# Nanobody mutations against a DUF721 domain-containing protein

The target is a DUF721 domain-containing protein from a Bacteroidota bacterium, and the sequence used here may be a single domain of it.

Target sequence: MKKGNQKTLGDAIEEYLKAFRLDGKLAETRAISSWEKLMGPAISKHTKSIYIKNKTLYISFDSAVLRKELSFAKDKIKSMLNKEAGIEVITEVFLS

The binder is a nanobody (VHH) of 112 residues. Numbering runs sequentially along each chain and follows no antibody scheme.

Starting design: EVQLVESGGGLVQAGGSLRLSCVASGITQLSDYMAWYRQPPGNERDWVATILPSLTRYADSVKGRFTVSRDNAKNTLYLQMNSLEPEDTATYYCWDILAQIWGQGTLVTVSS

The predicted pose of the binder on its target:
């Protein structure tokens, strides 16, 4: 049966895009789950939330002094997390 | 290339003290974001202490016995270890958090 063996170009494109989105989300998860390993338990304990949205890394801290100190390390944080992800999942870092 | 070299390890009896040093080379100043880890024989590396400009934290197992400090003039990080116990036996490493660089390690053996 032609229907049983046929896959449209649209179906193939959708399957590719779904796999690409999953790979990106898995890479983001690897980066975020590495936070404590990379920065250590002390900084992780003071981290209230950490997530990626639209290639921006959002981190909130329960210490304004720590937030200010880490604001000078944004580029290093970006580089370390993208390395863990294996691809560029972060282009900007926002600390609050 | 930045290199971290630990020293001060050795054999000590339980209840004794040791002071470990970590000297940075290849840079003009020791990083502000440093940590100590240790690896007991046959086990994974465990976090010991972290020192930032505004924060110093210790693992529960060493709290009150170990003190981390720094001397920026000497590019040196210290770990003062008091009231040592056999379970403190490990290779101790300093860790530059932002550069992601481990030191070479120094062995501490605590005998009962």
């Amino acid at each position: 049966m032609k229907k049983g063996n046929q896959k449209t170009l649209g179906d193939a494109i959708e399957e590719y895009l779904k796999a690409f989105r999953l790979d990106g989300k898995l890479a983001e998860t690897r980066a975020i789950s590495s936070w404590e390993k990379l920065m250590g338990p002390a900084i992780s304990k003071h981290t209230k939330s950490i997530y990626i949205k639209n290639k921006t890394l959002y981190i909130s801290f329960d210490s304004a002094v720590l937030r200010k100190e880490l604001s000078f390390a944004k580029d290093k944080i970006k580089s370390m997390l993208n390395k863990e992800a294996g691809i560029e999942v972060i282009t900007e870092v926002f600390l609050s | 290339e930045v290199q971290l070299v630990e020293s001060g390890g050795g054999l000590v009896q339980a209840g004794g003290s040791l002071r470990l040093s970590c000297v940075a080379s290849g840079i003009t100043q020791l990083s502000d974001y440093m940590a100590w880890y240790r690896q007991p024989p046959g086990n994974e590396r465990d976090w010991v202490a972290t020192i930032l400009p505004s924060l110093t934290r210790y693992a529960d197992s060493v709290k009150g016995r170990f003190t981390v400090s720094r001397d920026n003039a000497k590019n040196t990080l210290y770990l003062q270890m008091n009231s040592l116990e056999p379970e403190d036996t490990a290779t101790y490493y300093c860790w530059d958090i932002l550069a992601q660089i481990w030191g070479q390690g120094t062995l501490v053996t605590v005998s009962s």

The site is mostly helical and spans two stretches of the target, roughly Lys37 to Ile43 and Val65 to Met80. In the starting design, the nanobody's Tyr33 (CDR1) and Ser54 (CDR2) hydrogen-bond to the target's Glu69. Framework Trp47 rests on the target's Pro41, while CDR3 reaches Leu38, Met39, Ala73 and Met80.

All structures and outcomes here are computed predictions, and none comes from an assay. Each variant is compared with the parent sequence, meaning the best design up to that point. Mutations are always in the nanobody.

## Arg57 to Leu

With Arg57 changed to Leu in CDR2, the variant is predicted to bind more tightly and becomes the parent sequence.

The arginine lies against the target's Ala42, whereas the leucine only grazes it. Nearby contacts shift: the binder's Trp47 takes over from Thr50 at Ala42, Leu52 moves from the target's Ile43 to Glu69, and Tyr33 picks up Ala73. Leucine adds no contact of its own, so the benefit may come from this resettling, or from removing a long, charged side chain from a nonpolar patch.

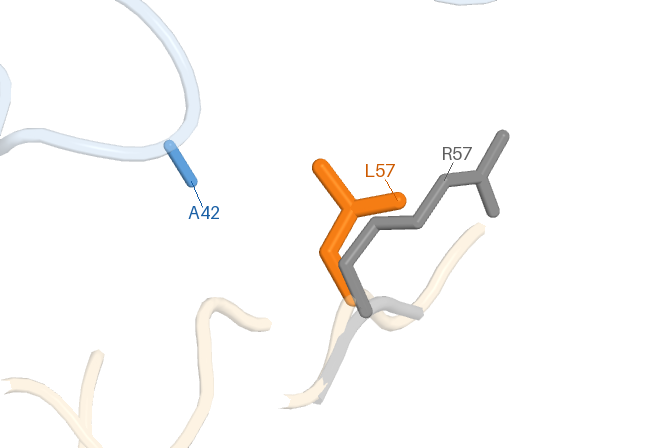
Arg57 to Leu beside the target's Ala42, with the old binder laid onto the new pose, the old side chain in gray, the new one in orange and target residues in blue. The close-ups each come from a single predicted structure, whose polar contacts are dashed; the text goes by what most predictions agree on, which may be fewer bonds.

## Leu52 to Gln

Changing Leu52 to Gln, also in CDR2, gives a far poorer predicted binder, and the mutation is dropped.

Leu52 sits against the target's Glu69. The glutamine variant yields no reliable pose, so its contacts cannot be interpreted. A polar amide may be unwelcome near the target's hydrophobic Ile43, Leu66 and Leu70, but that is only a guess.

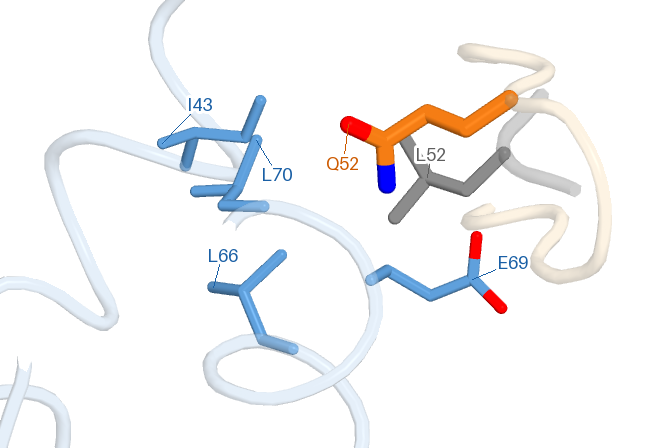
Leu52 to Gln, shown with the target's Ile43, Leu66, Glu69 and Leu70.

## Thr28 to Asp and Leu98 to Phe

This variant combines Thr28 to Asp in CDR1 with Leu98 to Phe in CDR3. It ranks better, and both mutations carry forward.

Position 28 has no stable contact with the target before or after. Leu98 touches the target's Ala73 and Lys76, and phenylalanine keeps these while extending to Met39, Ile77 and Met80. Its ring seems to fill a hydrophobic pocket between the two stretches of the site, although the binder's Gln100 lets go of Met80 and a few other contacts fade. Phe98 is the likelier contributor, but the two mutations are not separated here.

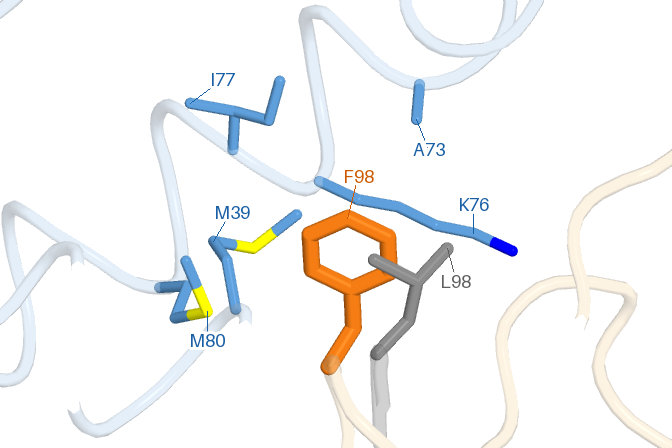
Leu98 to Phe among the target's Met39, Ala73, Lys76, Ile77 and Met80.

## Tyr33 to Phe and Leu57 to His

Tyr33 to Phe, paired with Leu57 to His, is predicted to bind more weakly. The parent sequence stands.

Tyr33 hydrogen-bonds to the backbone of the target's Glu69 and leans on Leu70 and Ala73. Phenylalanine touches these same residues but has no hydroxyl to make the bond. His57 meets Ala42, as Leu57 does in the current parent. The missing hydrogen bond is a plausible cause, though the histidine may share the cost.

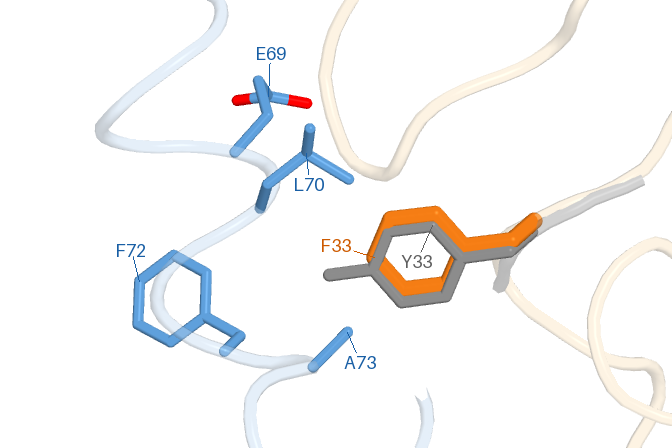
Tyr33 to Phe near the target's Glu69, Leu70, Phe72 and Ala73.

## Tyr33 to Trp and Ser54 to Asn

The variant carrying Tyr33 to Trp and Ser54 to Asn ranks worse and is set aside.

Tryptophan spreads further than tyrosine, adding the target's Met39 and Ile43, yet loses the hydrogen bond to the Glu69 backbone. Asn54 preserves serine's hydrogen bonds to Glu69. Meanwhile, the binder's Pro53 and Leu55 leave Glu69, and Phe98 loses Met39. The larger ring may be displacing its neighbours, although either mutation could be involved.

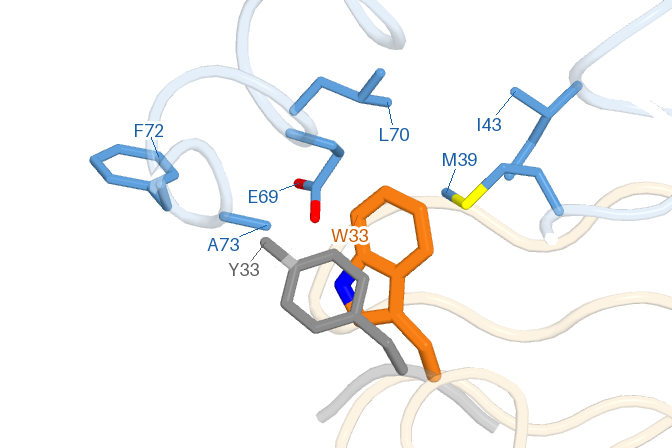
Tyr33 to Trp with the target's Met39, Ile43, Glu69, Leu70, Phe72 and Ala73.

## Tyr33 to Met

On its own, Tyr33 to Met makes a poorer predicted binder, so tyrosine stays.

The flexible methionine keeps the target's Leu70 and reaches Met39 and Ile43, but gives up Ala73 and the bond to Glu69. The binder's Pro53 also slips off Glu69. This single change ties the loss to position 33 and suggests that hydrophobic contact alone cannot replace a ring with a well-placed hydroxyl.

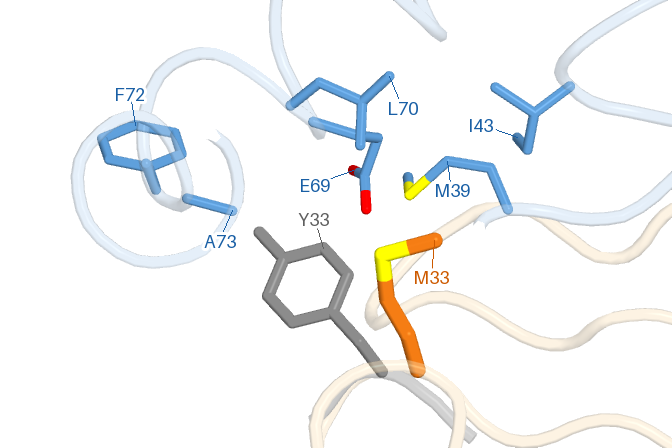
Tyr33 to Met with the target's Met39, Ile43, Glu69, Leu70, Phe72 and Ala73.

## Phe98 to Gln

Replacing Phe98 with Gln is predicted to make binding much weaker. The parent sequence is unchanged.

Glutamine retains only the target's Lys76, abandoning Met39, Ala73, Ile77 and Met80. A slim, polar side chain presumably neither fills this pocket nor matches its nonpolar lining. With no accompanying mutation, the result shows that position 98 matters in its own right.

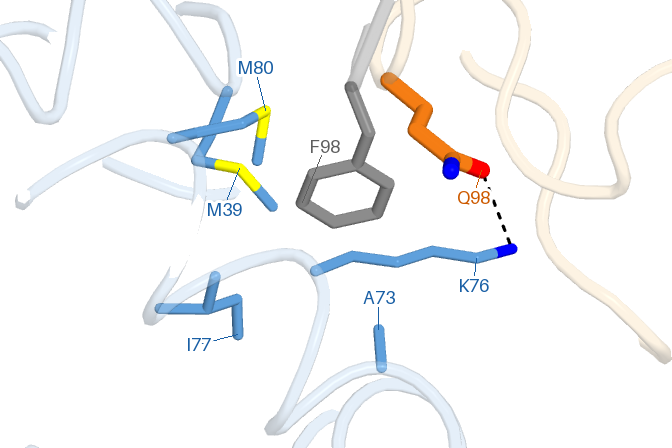
Phe98 to Gln beside the target's Met39, Ala73, Lys76, Ile77 and Met80.

## Tyr33 to Phe and Phe98 to Ile

Together, Tyr33 to Phe and Phe98 to Ile rank far worse, and neither is kept.

Phe33 stays on the target's Leu70 and Ala73 without bonding to Glu69. Ile98 is hydrophobic, yet like glutamine it reaches only Lys76, which suggests that the pocket also demands size and shape. Both positions lose contacts, so the cost cannot be divided between them.

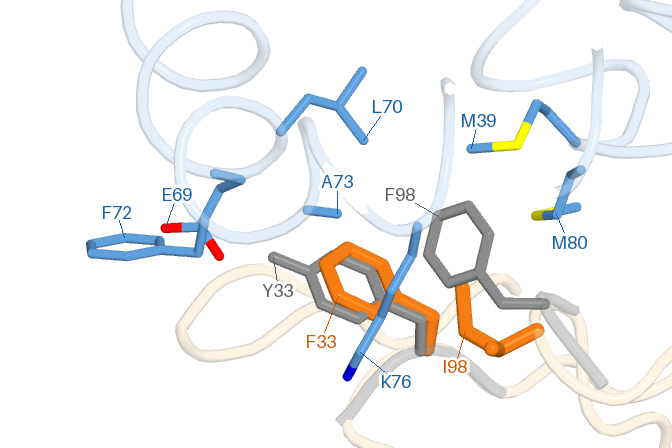
Phe98 to Ile and Tyr33 to Phe, with target residues including Met39, Glu69, Ala73, Lys76 and Met80.

## Tyr33 to Phe and Phe98 to Leu

Here Tyr33 to Phe accompanies Phe98 to Leu. The result is a much poorer predicted binder, which is discarded.

The hydrogen bond from position 33 is again absent. Leu98 touches the target's Ala73 and Lys76 but falls short of Met39, Ile77 and Met80. The binder's Trp95 gains Leu38 and Met39, and Gln100 regains Met80, evidently without compensating. The drop is larger than when Phe33 comes with His57, hinting that losing the ring at 98 adds to the cost.

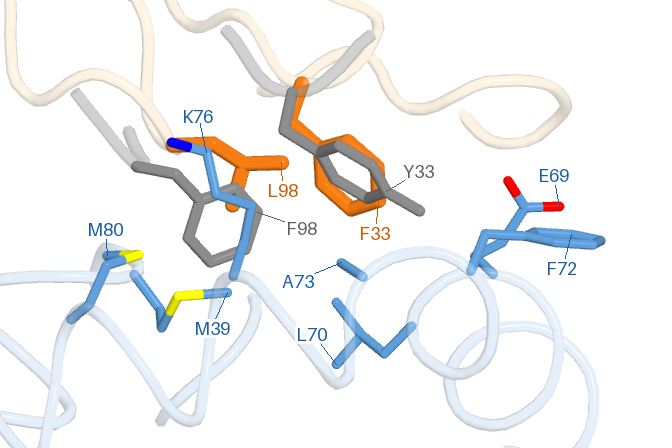
Phe98 to Leu and Tyr33 to Phe, with target residues including Met39, Glu69, Ala73, Lys76 and Met80.

## Gln29 to Arg and Thr50 to Val

Gln29 to Arg in CDR1 and Thr50 to Val in CDR2 give a variant that is predicted to bind more tightly. It becomes the parent sequence.

Neither residue at position 29 engages the target consistently. Thr50 only brushes the target's Met39 and Ile43, while valine settles against Ile43. Valine has nearly the shape of threonine, with a methyl in place of the hydroxyl, which should suit this nonpolar neighbour. The binder's Trp95 also comes to rest along Leu38, Met39 and Gly40. The contacts point to Val50, but a contribution from Arg29 cannot be excluded.

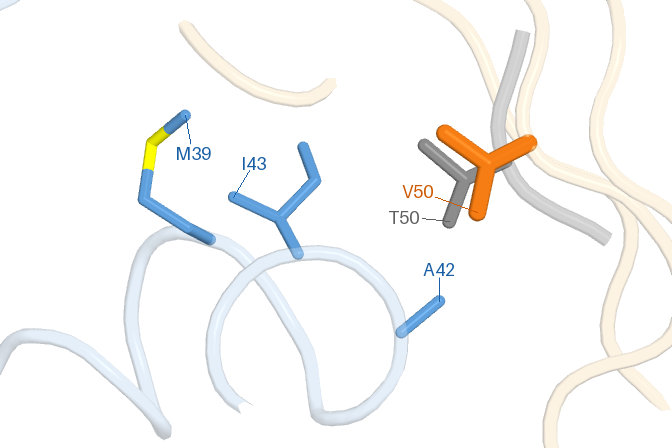
Thr50 to Val next to the target's Met39, Ala42 and Ile43.

## Val50 to Thr and Phe98 to Leu

Val50 to Thr and Phe98 to Leu both restore starting residues. This variant ranks far worse and goes no further.

Thr50 loses the target's Ile43 and makes only a glancing contact with Ala42. Leu98 holds Met39 and Lys76 but not Ala73, Ile77 or Met80. Asp28 and Arg29 are still present, so they are not enough to sustain the ranking. Positions 50 and 98 matter as a pair, though their shares remain unresolved.

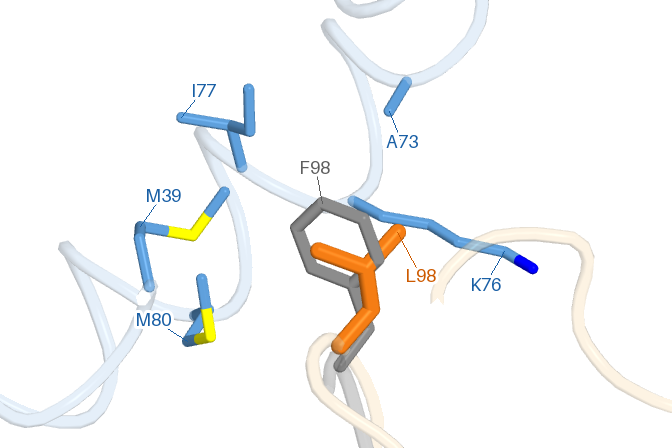
Phe98 to Leu among the target's Met39, Ala73, Lys76, Ile77 and Met80.

## Pro53 to Phe

With Pro53 changed to Phe in CDR2, predicted binding is far weaker, and proline is retained.

Proline lies against the target's Glu69, and phenylalanine extends this contact to Phe72 and Ala73. However, the binder's Tyr33 leaves Leu70 and Ala73 for Met39 and Ile43, and its hydrogen bond switches from the backbone of Glu69 to that of Met39. The new ring appears to crowd tyrosine out of its place. Losing proline's rigidity may also unsettle the loop.

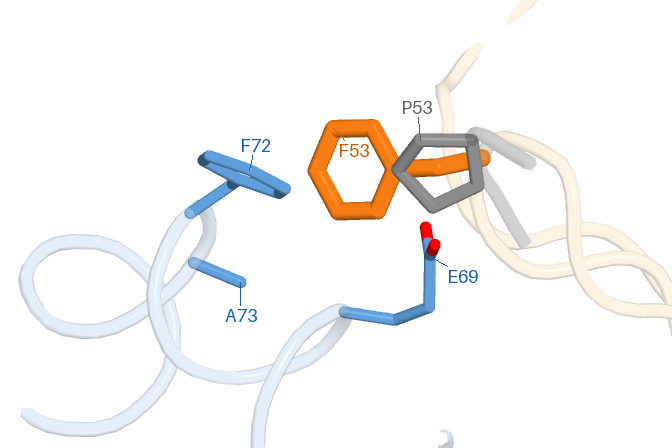
Pro53 to Phe against the target's Glu69, Phe72 and Ala73.

## Leu52 to Pro

The Leu52 to Pro variant is a far poorer predicted binder and is not adopted.

Proline touches the target's Glu69 just as leucine does, and the binder's Leu55 gains Val65, so the contacts do not explain the drop. One possibility is that a second proline, directly before Pro53, strains the backbone of CDR2.

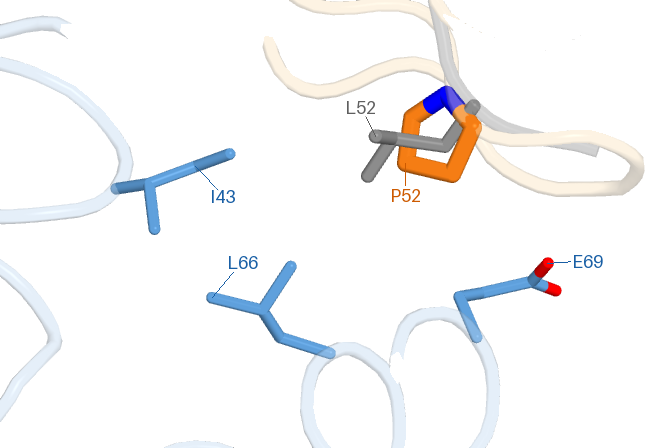
Leu52 to Pro near the target's Ile43, Leu66 and Glu69.

## Leu52 to Phe

Leu52 to Phe ranks about the same as the parent sequence, which keeps its leucine.

Phenylalanine maintains the contact with the target's Glu69 and adds Ile43, Leu66 and Leu70. The wider footprint brings no clear predicted gain. Taken with the glutamine and proline variants, this suggests that position 52 needs a sizeable hydrophobic side chain and a normal backbone, and that leucine is already sufficient.

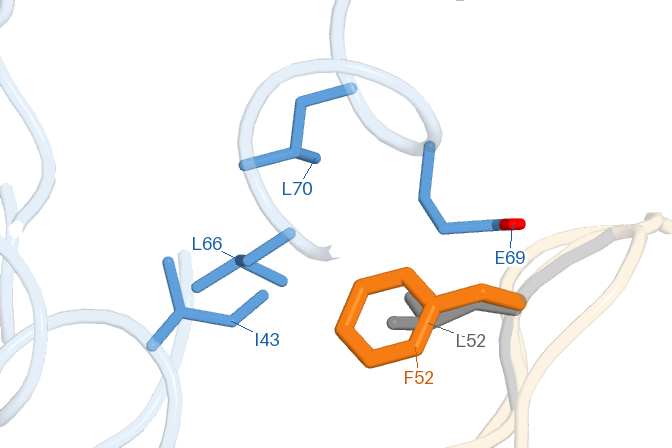
Leu52 to Phe among the target's Ile43, Leu66, Glu69 and Leu70.

## Tyr33 to Val

Mutating Tyr33 to Val yields a variant predicted to bind much more weakly, and the parent sequence stays.

Valine makes no lasting contact with the target, losing both the Glu69 hydrogen bond and the support of Leu70 and Ala73. The binder's Leu52 picks up Leu66 and Leu70, while Pro53 leaves Glu69. The loss exceeds that with methionine, probably because valine is too short to keep even the hydrophobic contact.

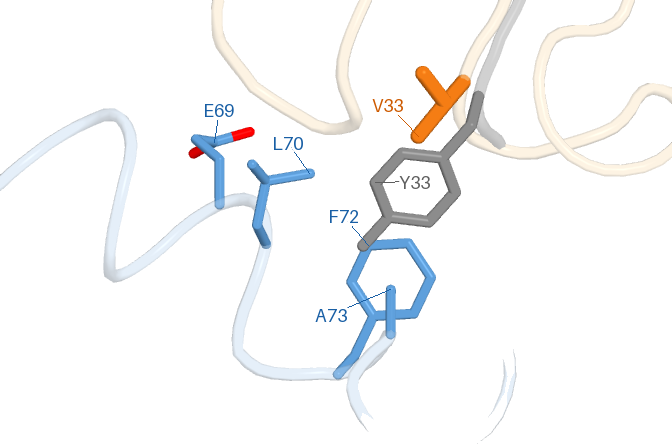
Tyr33 to Val with the target's Glu69, Leu70, Phe72 and Ala73.

## Tyr33 to Asp and Gln100 to Arg

Tyr33 to Asp, combined with Gln100 to Arg in CDR3, ranks far worse. Neither mutation is carried forward.

Asp33 forms a salt bridge with the target's Lys76 in place of all of tyrosine's contacts. Arg100 still touches Leu38 and pairs with Glu84, but loses glutamine's hydrogen bond to the Leu38 backbone and brings its positive charge close to Lys37. The binder's Trp95 also releases Leu38 and Met39. The salt bridges apparently cannot repay these losses, and either mutation may contribute.

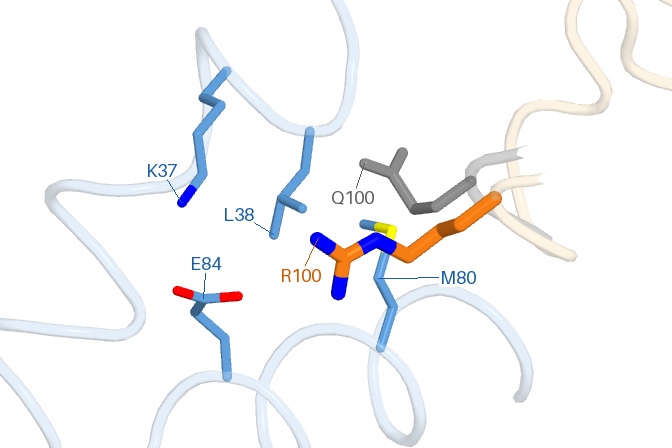
Gln100 to Arg near the target's Lys37, Leu38, Met80 and Glu84.

## The final design

The best design overall is the variant that introduces Gln29 to Arg and Thr50 to Val, on top of Arg57 to Leu, Thr28 to Asp and Leu98 to Phe. It ranks far better than the starting design, and its interface is predicted with confidence.

Final sequence: EVQLVESGGGLVQAGGSLRLSCVASGIDRLSDYMAWYRQPPGNERDWVAVILPSLTLYADSVKGRFTVSRDNAKNTLYLQMNSLEPEDTATYYCWDIFAQIWGQGTLVTVSS

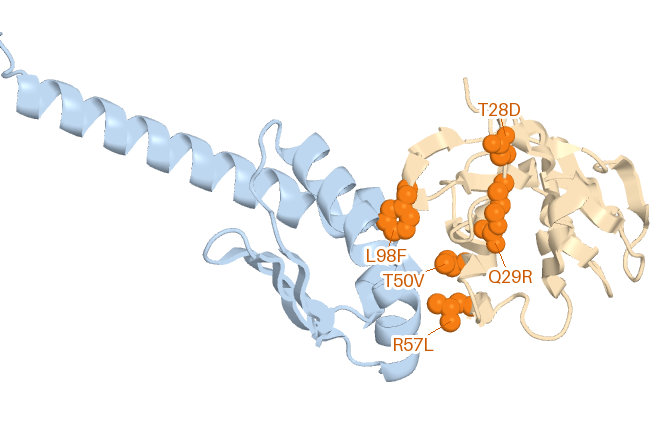
The whole final complex, with the target in pale blue, the binder in pale orange and the side chains that differ from the start as orange spheres.

## What this target wants from a binder

The predictions favor two aromatic anchors. Phenylalanine at binder position 98 fills the pocket formed by the target's Met39, Ala73, Lys76, Ile77 and Met80. Tyrosine at 33 combines contact with Leu70 and Ala73 with a hydrogen bond to the Glu69 backbone. Every variant that replaces either anchor ranks worse.

In CDR2, the favored arrangement has a small hydrophobic valine at 50 against the target's Ile43, leucine or phenylalanine at 52, proline at 53, and leucine over arginine at 57. Ser54 hydrogen-bonds to Glu69, with Leu55 alongside. The binder's Trp47, Trp95 and Ile97 cover the target from Leu38 to Ala42, and Gln100 bonds to the Leu38 backbone. None of these last supporting residues is mutated alone, and Asp28 and Arg29 have no demonstrated role.

The predictions disfavor smaller or polar residues at 98, glutamine or proline at 52, a bulky ring at 53, and the charged pairing of Asp33 with Arg100. Added contacts appear to help only when Tyr33 and Phe98 stay in place, and even then they do not guarantee a better predicted binder.